Self-test: what strengthens a minibinder against a response regulatory domain

The target is a response regulatory domain-containing protein from unclassified Candidatus Omnitrophota.

Target sequence: MAKRILIVEDEAKAAQSLQQRLQAAGYEVTLAADGVNGWQHAQRQPPDLAVVDLMMPDMDGWRFIQRLKGDERLKGIPVIILSALVDVEGPPRSFEQGDYFLAKPVIFDHLLKKIQDLLGSTRERPRAPGPA

Starting binder sequence, the first parent sequence: SESPRAIVERHFLDMEELAKSFAEIFLDDGNYDVGEFMFDFRFQRLHARHNARRDLERNGVKNPEEYLKIFDELADEAEKRFEKEFEEEAKRRQ

Modelled complex:
């Protein structure tokens, strides 16, 4: 069964490009253009991993992450977090607890490797089942 | 229309609300690592500042950095407060 990836990204061309490349790599990929739709998708069909763009307006990416991490069923889903703000004298580039931070512009092979590391490693967290 | 100062203060308050929510998530999960929490806080701060600048520019503000100094002062004070309050609450729960 193919691993499912949810991409939360408001730039349609960027989202479609990532979707096409990840599908070619063997993943099922769902796109959400904002955090609200991303949350609805995650509740209906929990992904195995989410890719979230923080450059969306109104802290929308952060609010999506908040909803995932606050849900007992979904908080174990790893999140790869994309931001263009990485190199502004910043702190470390990765979240702890199984999440990863990647700088934009995204290098696809780097993203793919992080996805494979998170999904191909020994995952101890249970996969969240579908709806409640 | 919203003044430049009001734009900055609104984006600061939005960040503050979010940070309170993440603090509760950390604490409810039993994660009392203040360093991990403050890393997230600083990252949220970077994005809130970016969004405030974007709104200032979209509203025709010619020198947004002048108003972003207000954001920075509020956020500097909040950073100290959130760090202290997280540590204190983590102690109470341990």
């Amino acid at each position: 069964m193919a691993k499912r990836i949810l991409i939360v990204e408001d730039e349609a061309k960027a989202a479609q490009s990532l979707q096409q490349r990840l599908q070619a790599a063997g993943y099922e990929v769902t796109l959400a253009a904002d955090g609200v739709n991303g949350w609805q998708h995650a509740q209906r069909q929990p992904p195995d991993l989410a890719v979230v763009d923080l450059m969306m307006p109104d802290m929308d990416g952060w609010r999506f992450i908040q909803r995932l991490k606050g849900d007992e069923r979904l908080k174990g889903i790893p999140v790869i977090i994309l931001s263009a703000l990485v190199d502004v004298e910043g702190p470390p580039r990765s979240f702890e607890q199984g999440d990863y931070f990647l700088a934009k512009p995204v290098i696809f092979d780097h993203l793919l490797k992080k996805i494979q590391d998170l999904l191909g490693s020994t995952r101890e967290r249970p996969r969240a089942p579908g709806p409640a | 229309s919203e003044s430049p100062r009001a734009i900055v203060e609104r984006h600061f308050l939005d960040m503050e609300e979010l940070a309170k929510s993440f603090a509760e998530i950390f604490l409810d999960d039993g994660n009392y690592d203040v360093g991990e929490f403050m890393f997230d806080f600083r990252f949220q701060r970077l994005h809130a500042r970016h969004n405030a600048r974007r709104d200032l520019e979209r509203n025709g503000v010619k020198n947004p950095e002048e108003y972003l100094k207000i954001f920075d002062e509020l956020a500097d004070e909040a950073e100290k407060r959130f760090e202290k309050e997280f540590e204190e609450e983590a102690k109470r729960r341990q």

Every structure here is a computed model, and every effect on binding is a computed estimate, not a laboratory measurement.

Q: Asp29 lies near the end of the binder's first helix. The first candidate carries Asp29Glu, which keeps the negative charge and lengthens the side chain by one carbon. How does it compare with the parent sequence?

A: The mutation is predicted to diminish binding severely, so the parent sequence stays as it is. In the parent model, Asp29 forms a salt bridge with the target's Lys75. With Glu29, the model no longer settles on a reliable placement of the binder, so there are no new contacts to read. Charge is conserved, so charge alone cannot explain the drop. The longer side chain may fit less well here, but the contacts do not show why.

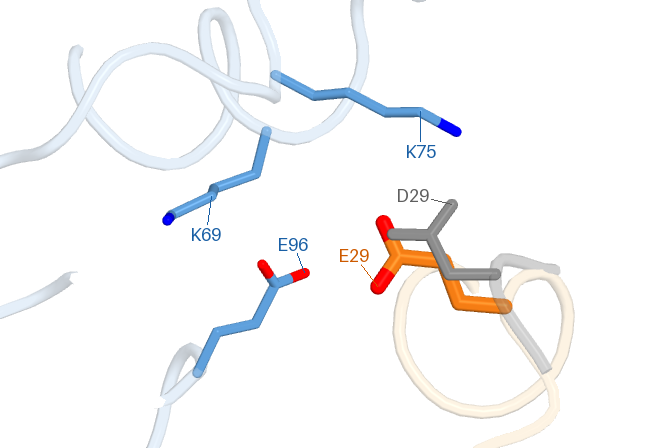
Asp29Glu in close-up, with the old side chain in gray, the new one in orange and the target's Lys69, Lys75 and Glu96 in blue. The close-ups each come from a single predicted structure, whose polar contacts are dashed; the discussion ignores those that don't recur across predictions.

Q: The next candidate trims two aromatic residues at once, Phe22Val in the first helix and Phe39Leu in the second. Both replacements are still hydrophobic, but smaller. What happens?

A: The modelled interaction gets much weaker, and the parent sequence is kept. Before the change, Phe22 rests against the target's Trp62, Ile65 and Gln66, while Phe39 covers Pro91, Pro92 and Phe95. Afterward the complex has no dependable modelled arrangement. A likely reason is the loss of aromatic bulk from two patches together, though this candidate cannot say which loss matters more.

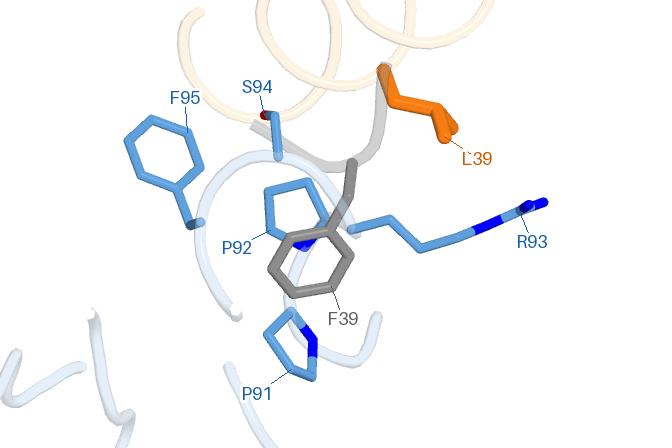
Phe39Leu in close-up, with the target's Pro91, Pro92, Arg93, Ser94 and Phe95.

Q: Ala48 sits in the middle of the second helix. Ala48Val, tested alone, adds a little hydrophobic bulk. Does the extra bulk pay?

A: No, this mutation is predicted to diminish binding, and the parent sequence is unchanged. Both Ala48 and Val48 touch the target's Met59, so the direct contact survives. The neighboring binder residue His47, however, loses its own contact with Met59, while Asp40 picks up one with Pro92. The added volume perhaps crowds a place that suits a small residue.

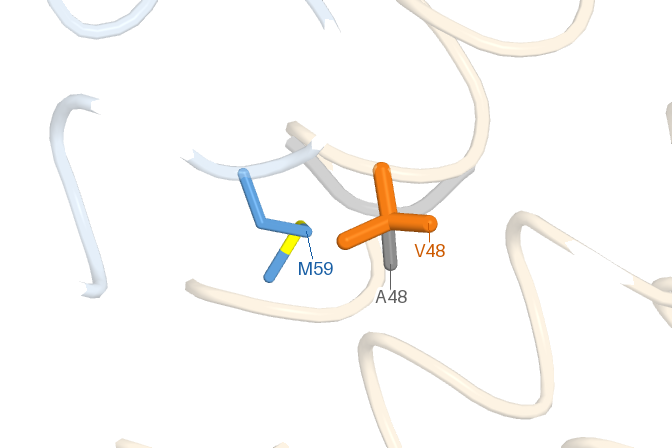
Ala48Val in close-up, beside the target's Met59.

Q: Now two mutations come together: Asp29Ala, which removes a charge at the end of helix one, and Phe43Ile, which swaps an aromatic ring for a branched aliphatic chain in helix two. What is the outcome?

A: The pair is predicted to boost binding, and this candidate becomes the parent sequence. Asp29 gives up its salt bridge with the target's Lys75, and Ala29 merely grazes Phe95 and Gln97. Phe43 had been packed among Leu54, Trp62, Phe95 and Phe101; Ile43 instead meets Trp62, Val86 and Phe101. Elsewhere, the binder's Asn31 now rests on Phe95, and Glu36 hydrogen-bonds to Ser94, while His47 loses its hydrogen bond to Ser83. Ile43 remains well matched to a hydrophobic patch, which may help, but the two mutations are not separated, so neither can claim the gain.

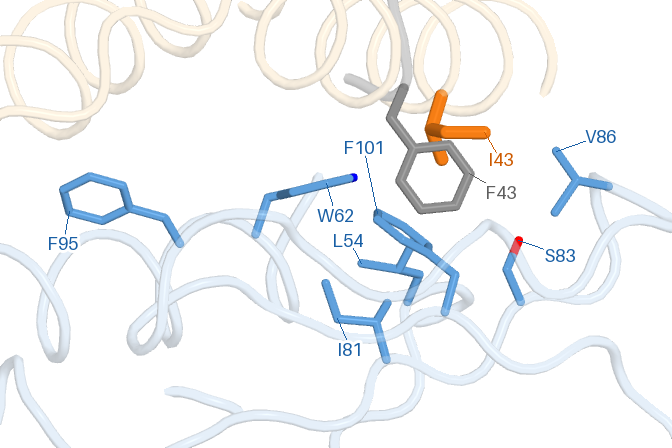
Phe43Ile in close-up, with the target's Leu54, Trp62, Ile81, Ser83, Val86, Phe95 and Phe101.

Q: Glu36 stands at the start of the second helix. Glu36Asn replaces a negative side chain with a shorter, neutral, still polar one. How does the candidate fare against the new parent sequence?

A: The modelled interaction gets weaker, and Glu36 stays. In the parent model, Glu36 forms a salt bridge with the target's Arg93 and hydrogen bonds to both the side chain and the backbone of Ser94. Asn36 has only marginal contact with Pro92 and Arg93. The simplest inference is that a neutral residue cannot replace the charge pairing with Arg93. Some contacts made by Ile25, Asn31 and Ala48 disappear as well.

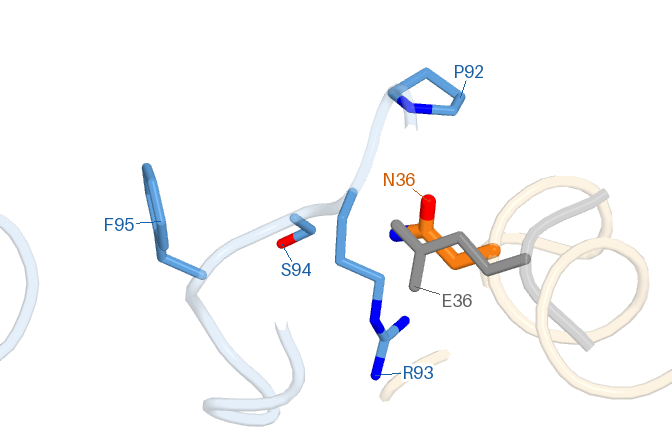
Glu36Asn in close-up, with the target's Pro92, Arg93, Ser94 and Phe95.

Q: Glu17, in the first helix, and His50, in the second, change together in Glu17Leu/His50Val. Both positions become aliphatic. Is that an improvement?

A: It is not; the pair is predicted to diminish binding by a large margin, and the parent sequence holds. Glu17 had formed a salt bridge with the target's Arg63, and His50 had packed against Met55. The new model gives no trustworthy position for either replacement. Leucine cannot pair with Arg63's positive charge, which may contribute, but the share owed to His50Val is unknown.

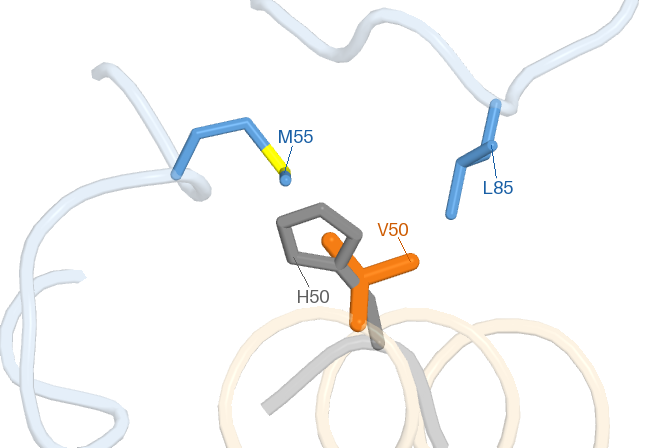
His50Val in close-up, with the target's Met55 and Leu85.

Q: Gln44 is in the second helix. Gln44Lys puts a positively charged, flexible chain in place of a neutral polar one. What changes?

A: Essentially nothing: predicted binding is about level with the parent sequence, which is retained. Both Gln44 and Lys44 lie against the target's Trp62. Around them, Leu18 gains contact with Met59 and Phe26 gains contact with Phe95, whereas Ile25 leaves Gln66 and Asp40 loses its salt bridge with Arg93. These gains and losses may roughly offset one another.

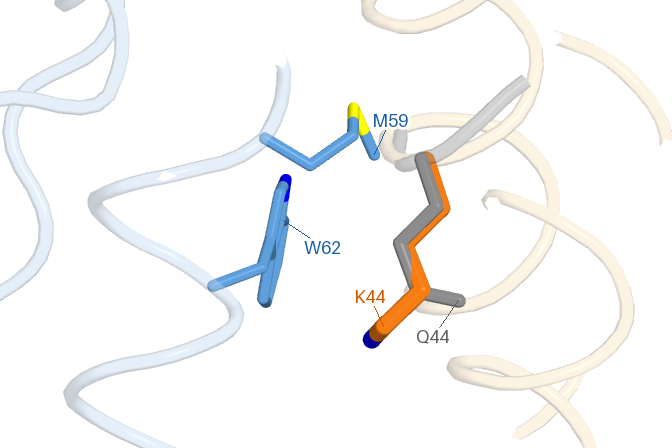
Gln44Lys in close-up, with the target's Met59 and Trp62.

Q: Glu17Gln/Glu36Lys alters two acidic residues. Position 17 becomes neutral, and position 36 has its charge reversed. What does the model predict?

A: The modelled interaction gets far weaker, so both glutamates remain. Glu17's salt bridge with the target's Arg63 is gone, and Gln17 finds no stable partner. Lys36 still lies against Arg93, but the salt bridge and the hydrogen bonds to Ser94 are lost. Placing lysine beside arginine brings two positive charges together, a plausible source of part of the loss. The mutations arrive together, so their separate costs stay hidden.

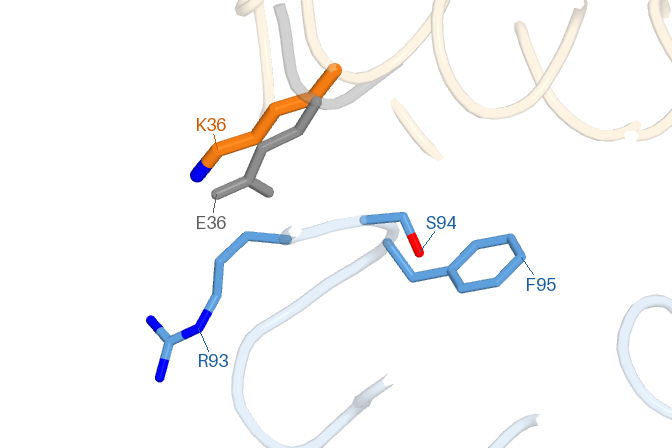
Glu36Lys in close-up, with the target's Arg93, Ser94 and Phe95.

Q: The same two positions change again in Glu17Ile/Glu36Phe, this time to hydrophobic residues, one aliphatic and one aromatic. Can greasy contact stand in for charge?

A: Not in this prediction, which has binding falling sharply; the parent sequence is kept. It relies on Glu17 facing the target's Arg63 and on Glu36 engaging Arg93 and Ser94. With Ile17 and Phe36, the model yields no reliable complex from which to read replacement contacts. Neither new side chain can form a salt bridge with an arginine, which fits the result without dividing the blame.

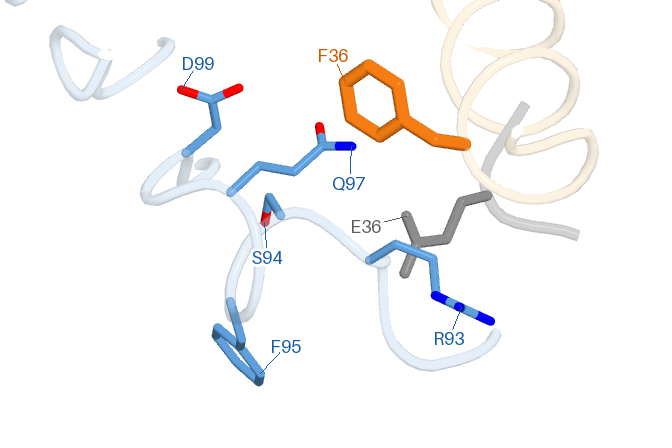
Glu36Phe in close-up, with the target's Arg93, Ser94, Phe95, Gln97 and Asp99.

Q: In the next candidate, Ile25Phe enlarges a hydrophobic residue in helix one, and Glu36His puts an aromatic, ionizable side chain at the start of helix two. Where does binding go?

A: The pair is predicted to diminish binding greatly, and the parent sequence carries on. Ile25 touches the target's Gln66 and Lys69; Phe25 moves to Lys69 and Gly70. Glu36's links to Arg93 and Ser94 vanish, leaving His36 only just in reach of Phe95. Asp40 also loses its salt bridge with Arg93, and His47 trades a hydrogen bond to the backbone of Leu54 for one to Ser83. Losing negative charge near Arg93 is a reasonable partial explanation, but the effect of Phe25 is not isolated.

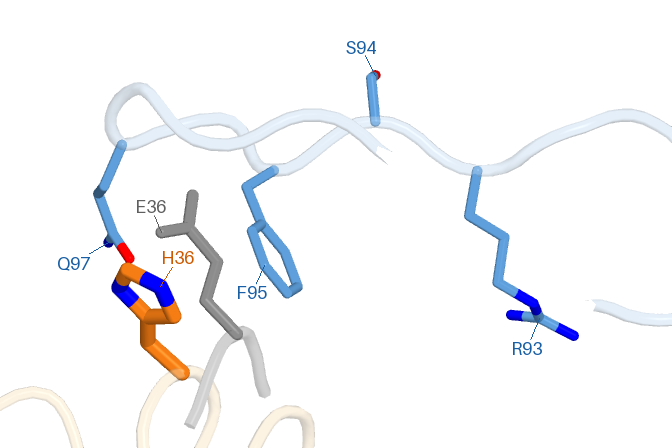
Glu36His in close-up, with the target's Arg93, Ser94, Phe95 and Gln97.

Q: Leu18Asn makes a hydrophobic position in helix one polar, while Ala48Leu enlarges a small one in helix two. How does this double candidate do?

A: Poorly: its modelled interaction gets much weaker, and the parent sequence does not change. There, Leu18 packs against the target's Trp62, Arg63 and Gln66, and Ala48 against Met59. The altered binder has no well-defined modelled placement. Polar asparagine is a weaker match for Trp62 than leucine, and Leu48 may be too large, but the combined test cannot weigh the two.

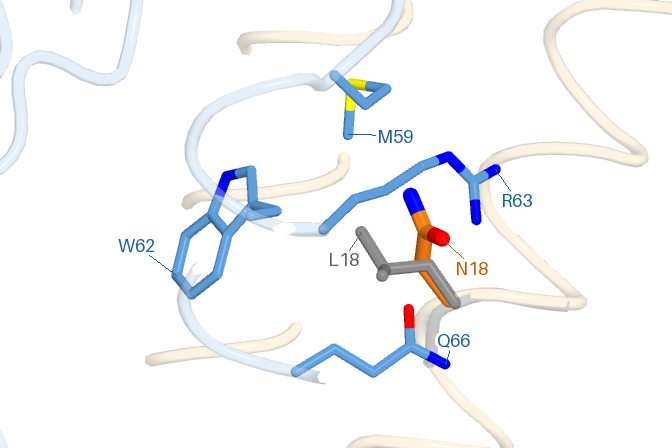
Leu18Asn in close-up, the variant laid onto the earlier design's pose, with the target's Met59, Trp62, Arg63 and Gln66.

Q: Two neighbors in helix one change in Ser21Ala/Phe22Ile. Ser21 loses its hydroxyl group, and Phe22 becomes a smaller aliphatic residue. What follows?

A: Predicted binding drops heavily, and the parent sequence stands. Ser21 had both packed against the target's Gln66 and hydrogen-bonded to it; alanine's side chain cannot form that bond. Phe22 had covered Trp62, Ile65 and Gln66 with its ring. No dependable complex emerges for the new pair, so the loss may come from the missing hydrogen bond, the missing ring or both.

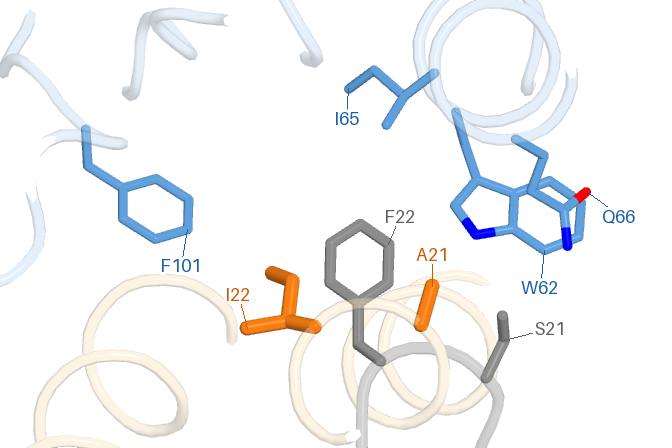
Ser21Ala/Phe22Ile in close-up, with the target's Trp62, Ile65, Gln66 and Phe101.

Q: Position 44 returns with Gln44Met, a single mutation that replaces the polar side chain with a flexible, uncharged, hydrophobic one. What is the effect?

A: This mutation is predicted to boost binding, and Met44 enters the parent sequence. Like Gln44 before it, Met44 lies on the target's Trp62. Leu18 also reaches Met59, and Phe26 reaches Phe95, while Ile25 gives up Gln66. The lysine candidate showed the same two gains without an advantage, so they cannot be the whole story. Methionine's hydrophobic character probably suits Trp62 better than a polar or charged chain does.

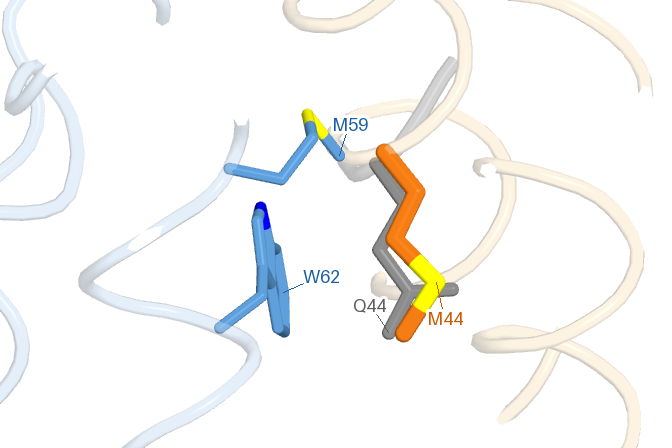
Gln44Met in close-up, with the target's Met59 and Trp62.

Q: Glu36Lys is tried again, now in the Met44 background and joined by Asn51Gly farther along helix two. Does the new setting change its prospects?

A: The modelled interaction still gets weaker, and the parent sequence remains. Glu36 had packed on the target's Arg93 and Ser94, with hydrogen bonds to the side chain and backbone of the serine; Lys36 only skims Arg93. Asn51 made slight contact with Asp58 and Met59, and Gly51 makes no steady one. Phe39 also pulls away from Gly90 and Pro91. Like charges at Lys36 and Arg93 again offer a sensible reason, though glycine's contribution is not separated.

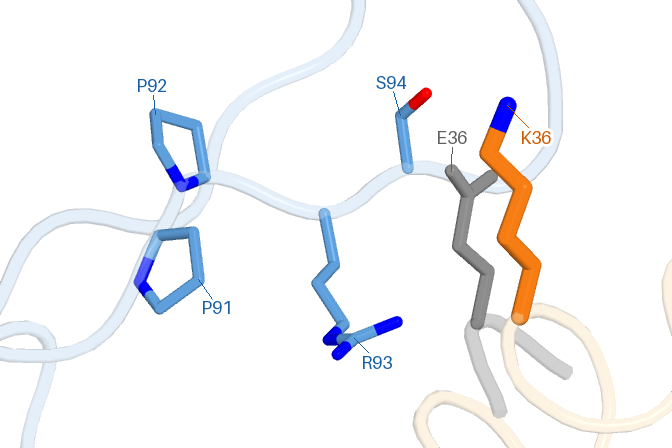
Glu36Lys in close-up, with the target's Pro91, Pro92, Arg93 and Ser94.

Q: Ile25Val/Asp40Glu makes two conservative-looking changes. One hydrophobic residue shrinks slightly, and one acidic residue grows by one carbon. Are they tolerated?

A: The prediction says no, with a large loss of binding, so neither is adopted. Ile25's contact with the target's Lys69 has no steady equivalent in Val25. Asp40 had packed on Trp62 and Phe101 and formed a salt bridge with Arg93; Glu40 keeps Phe101 but loses that bridge and lies near the like-charged Asp99. Glu17's salt bridge with Arg63 disappears too. The poorly placed charge at position 40 may matter, but the pair prevents a firm assignment.

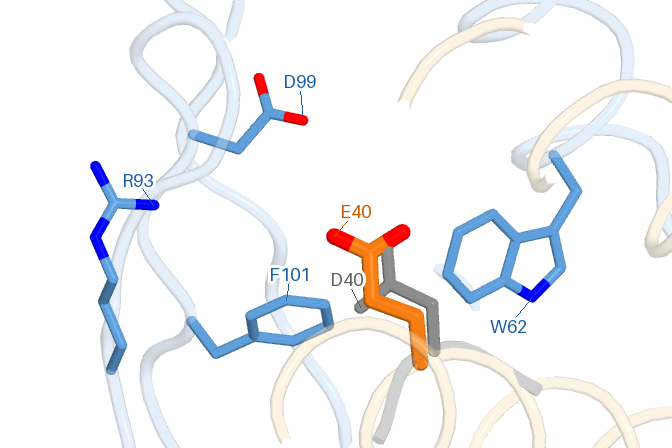
Asp40Glu in close-up, with the target's Trp62, Arg93, Asp99 and Phe101.

Q: Glu17His/Leu46Met replaces an acidic residue in helix one and exchanges one hydrophobic residue for another in helix two. Which way does binding move?

A: Downward: the pair is predicted to diminish binding, and the parent sequence is retained. Glu17's salt bridge with the target's Arg63 is lost, and His17 has no lasting contact. Met46, by contrast, packs on Leu85, which Leu46 hardly reached. That local gain does not rescue the whole, perhaps because a negative charge opposite Arg63 is missing.

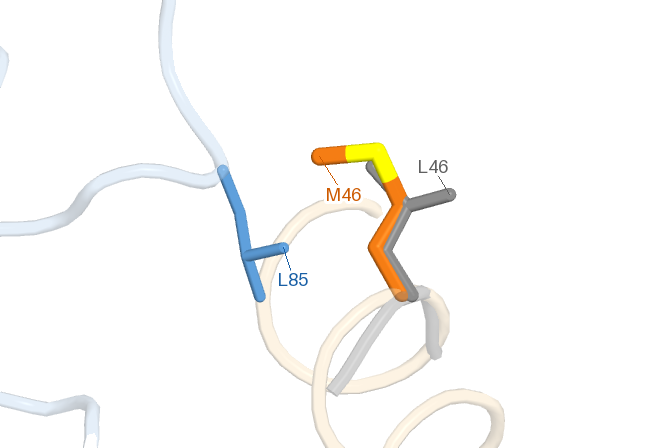
Leu46Met in close-up, with the target's Leu85.

Q: Phe22Leu/Ala29Lys trims an aromatic residue and adds a long, positively charged side chain, both in helix one. What does the model make of it?

A: The modelled interaction gets far weaker, and the parent sequence is kept. Phe22's broad contact with the target's Trp62, Ile65 and Gln66 shrinks to slight touches on Gln66 and Ser94. Lys29 gains a salt bridge with Glu96 in place of Ala29's contact with Phe95, but the binder shifts in its site. Glu17 loses Arg63, which Asp14 now pairs with, and Ser21 loses Gln66. The loss of the ring at position 22 may weigh more than the new charge pair, though the shift blurs the comparison.

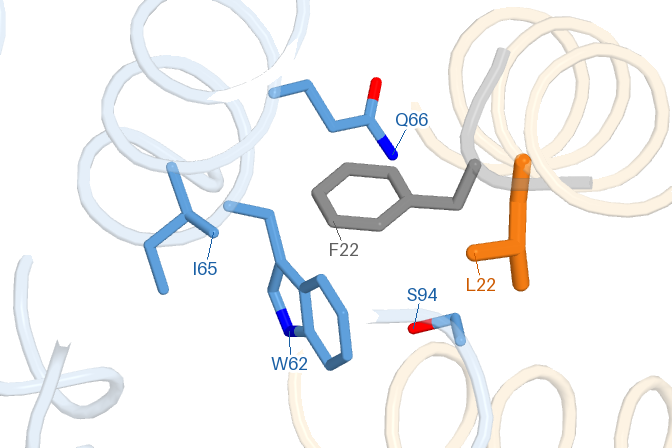
Phe22Leu in close-up, with the target's Trp62, Ile65, Gln66 and Ser94.

The best design overall is therefore the starting binder with Asp29Ala/Phe43Ile/Gln44Met. Its predicted binding is much stronger than the starting binder's, and its modelled interface is confident.

Best binder sequence: SESPRAIVERHFLDMEELAKSFAEIFLDAGNYDVGEFMFDFRIMRLHARHNARRDLERNGVKNPEEYLKIFDELADEAEKRFEKEFEEEAKRRQ

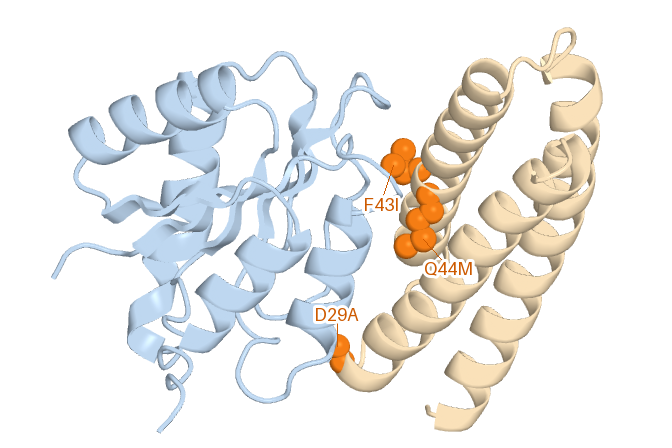
The whole final complex, target in pale blue and binder in pale orange, with the side chains that differ from the start shown as orange spheres.

What does this target want from a binder? The predictions favor a hydrophobic center flanked by well-placed negative charges. Around Trp62, they favor Leu18, aromatic Phe22, Ile43 and Met44. Every smaller replacement of Phe22 coincides with a large predicted loss, though always alongside another mutation. Phe39, against Gly90, Pro91 and Phe101, also appears best left aromatic, on the evidence of one paired test.

Acidic residues suit the target's arginines: Glu17 faces Arg63, Glu36 meets Arg93 and Ser94, and Asp40 pairs with Arg93. At position 36, asparagine weakens predicted binding on its own, and lysine, phenylalanine and histidine do so in pairs. Changes at 17 and 40 are tested only in company, so their individual costs remain uncertain. Ser21 offers a polar partner for Gln66, and His47, never changed here, bridges several target residues.

The predictions advise against added bulk at Ala48, where valine alone is unfavorable, and against positive charge beside Arg93. At position 29, small alanine belongs to a successful pair, whereas glutamate alone and lysine in a pair fare badly. Finally, a new local contact is not enough: the predictions favor changes that preserve the surrounding network.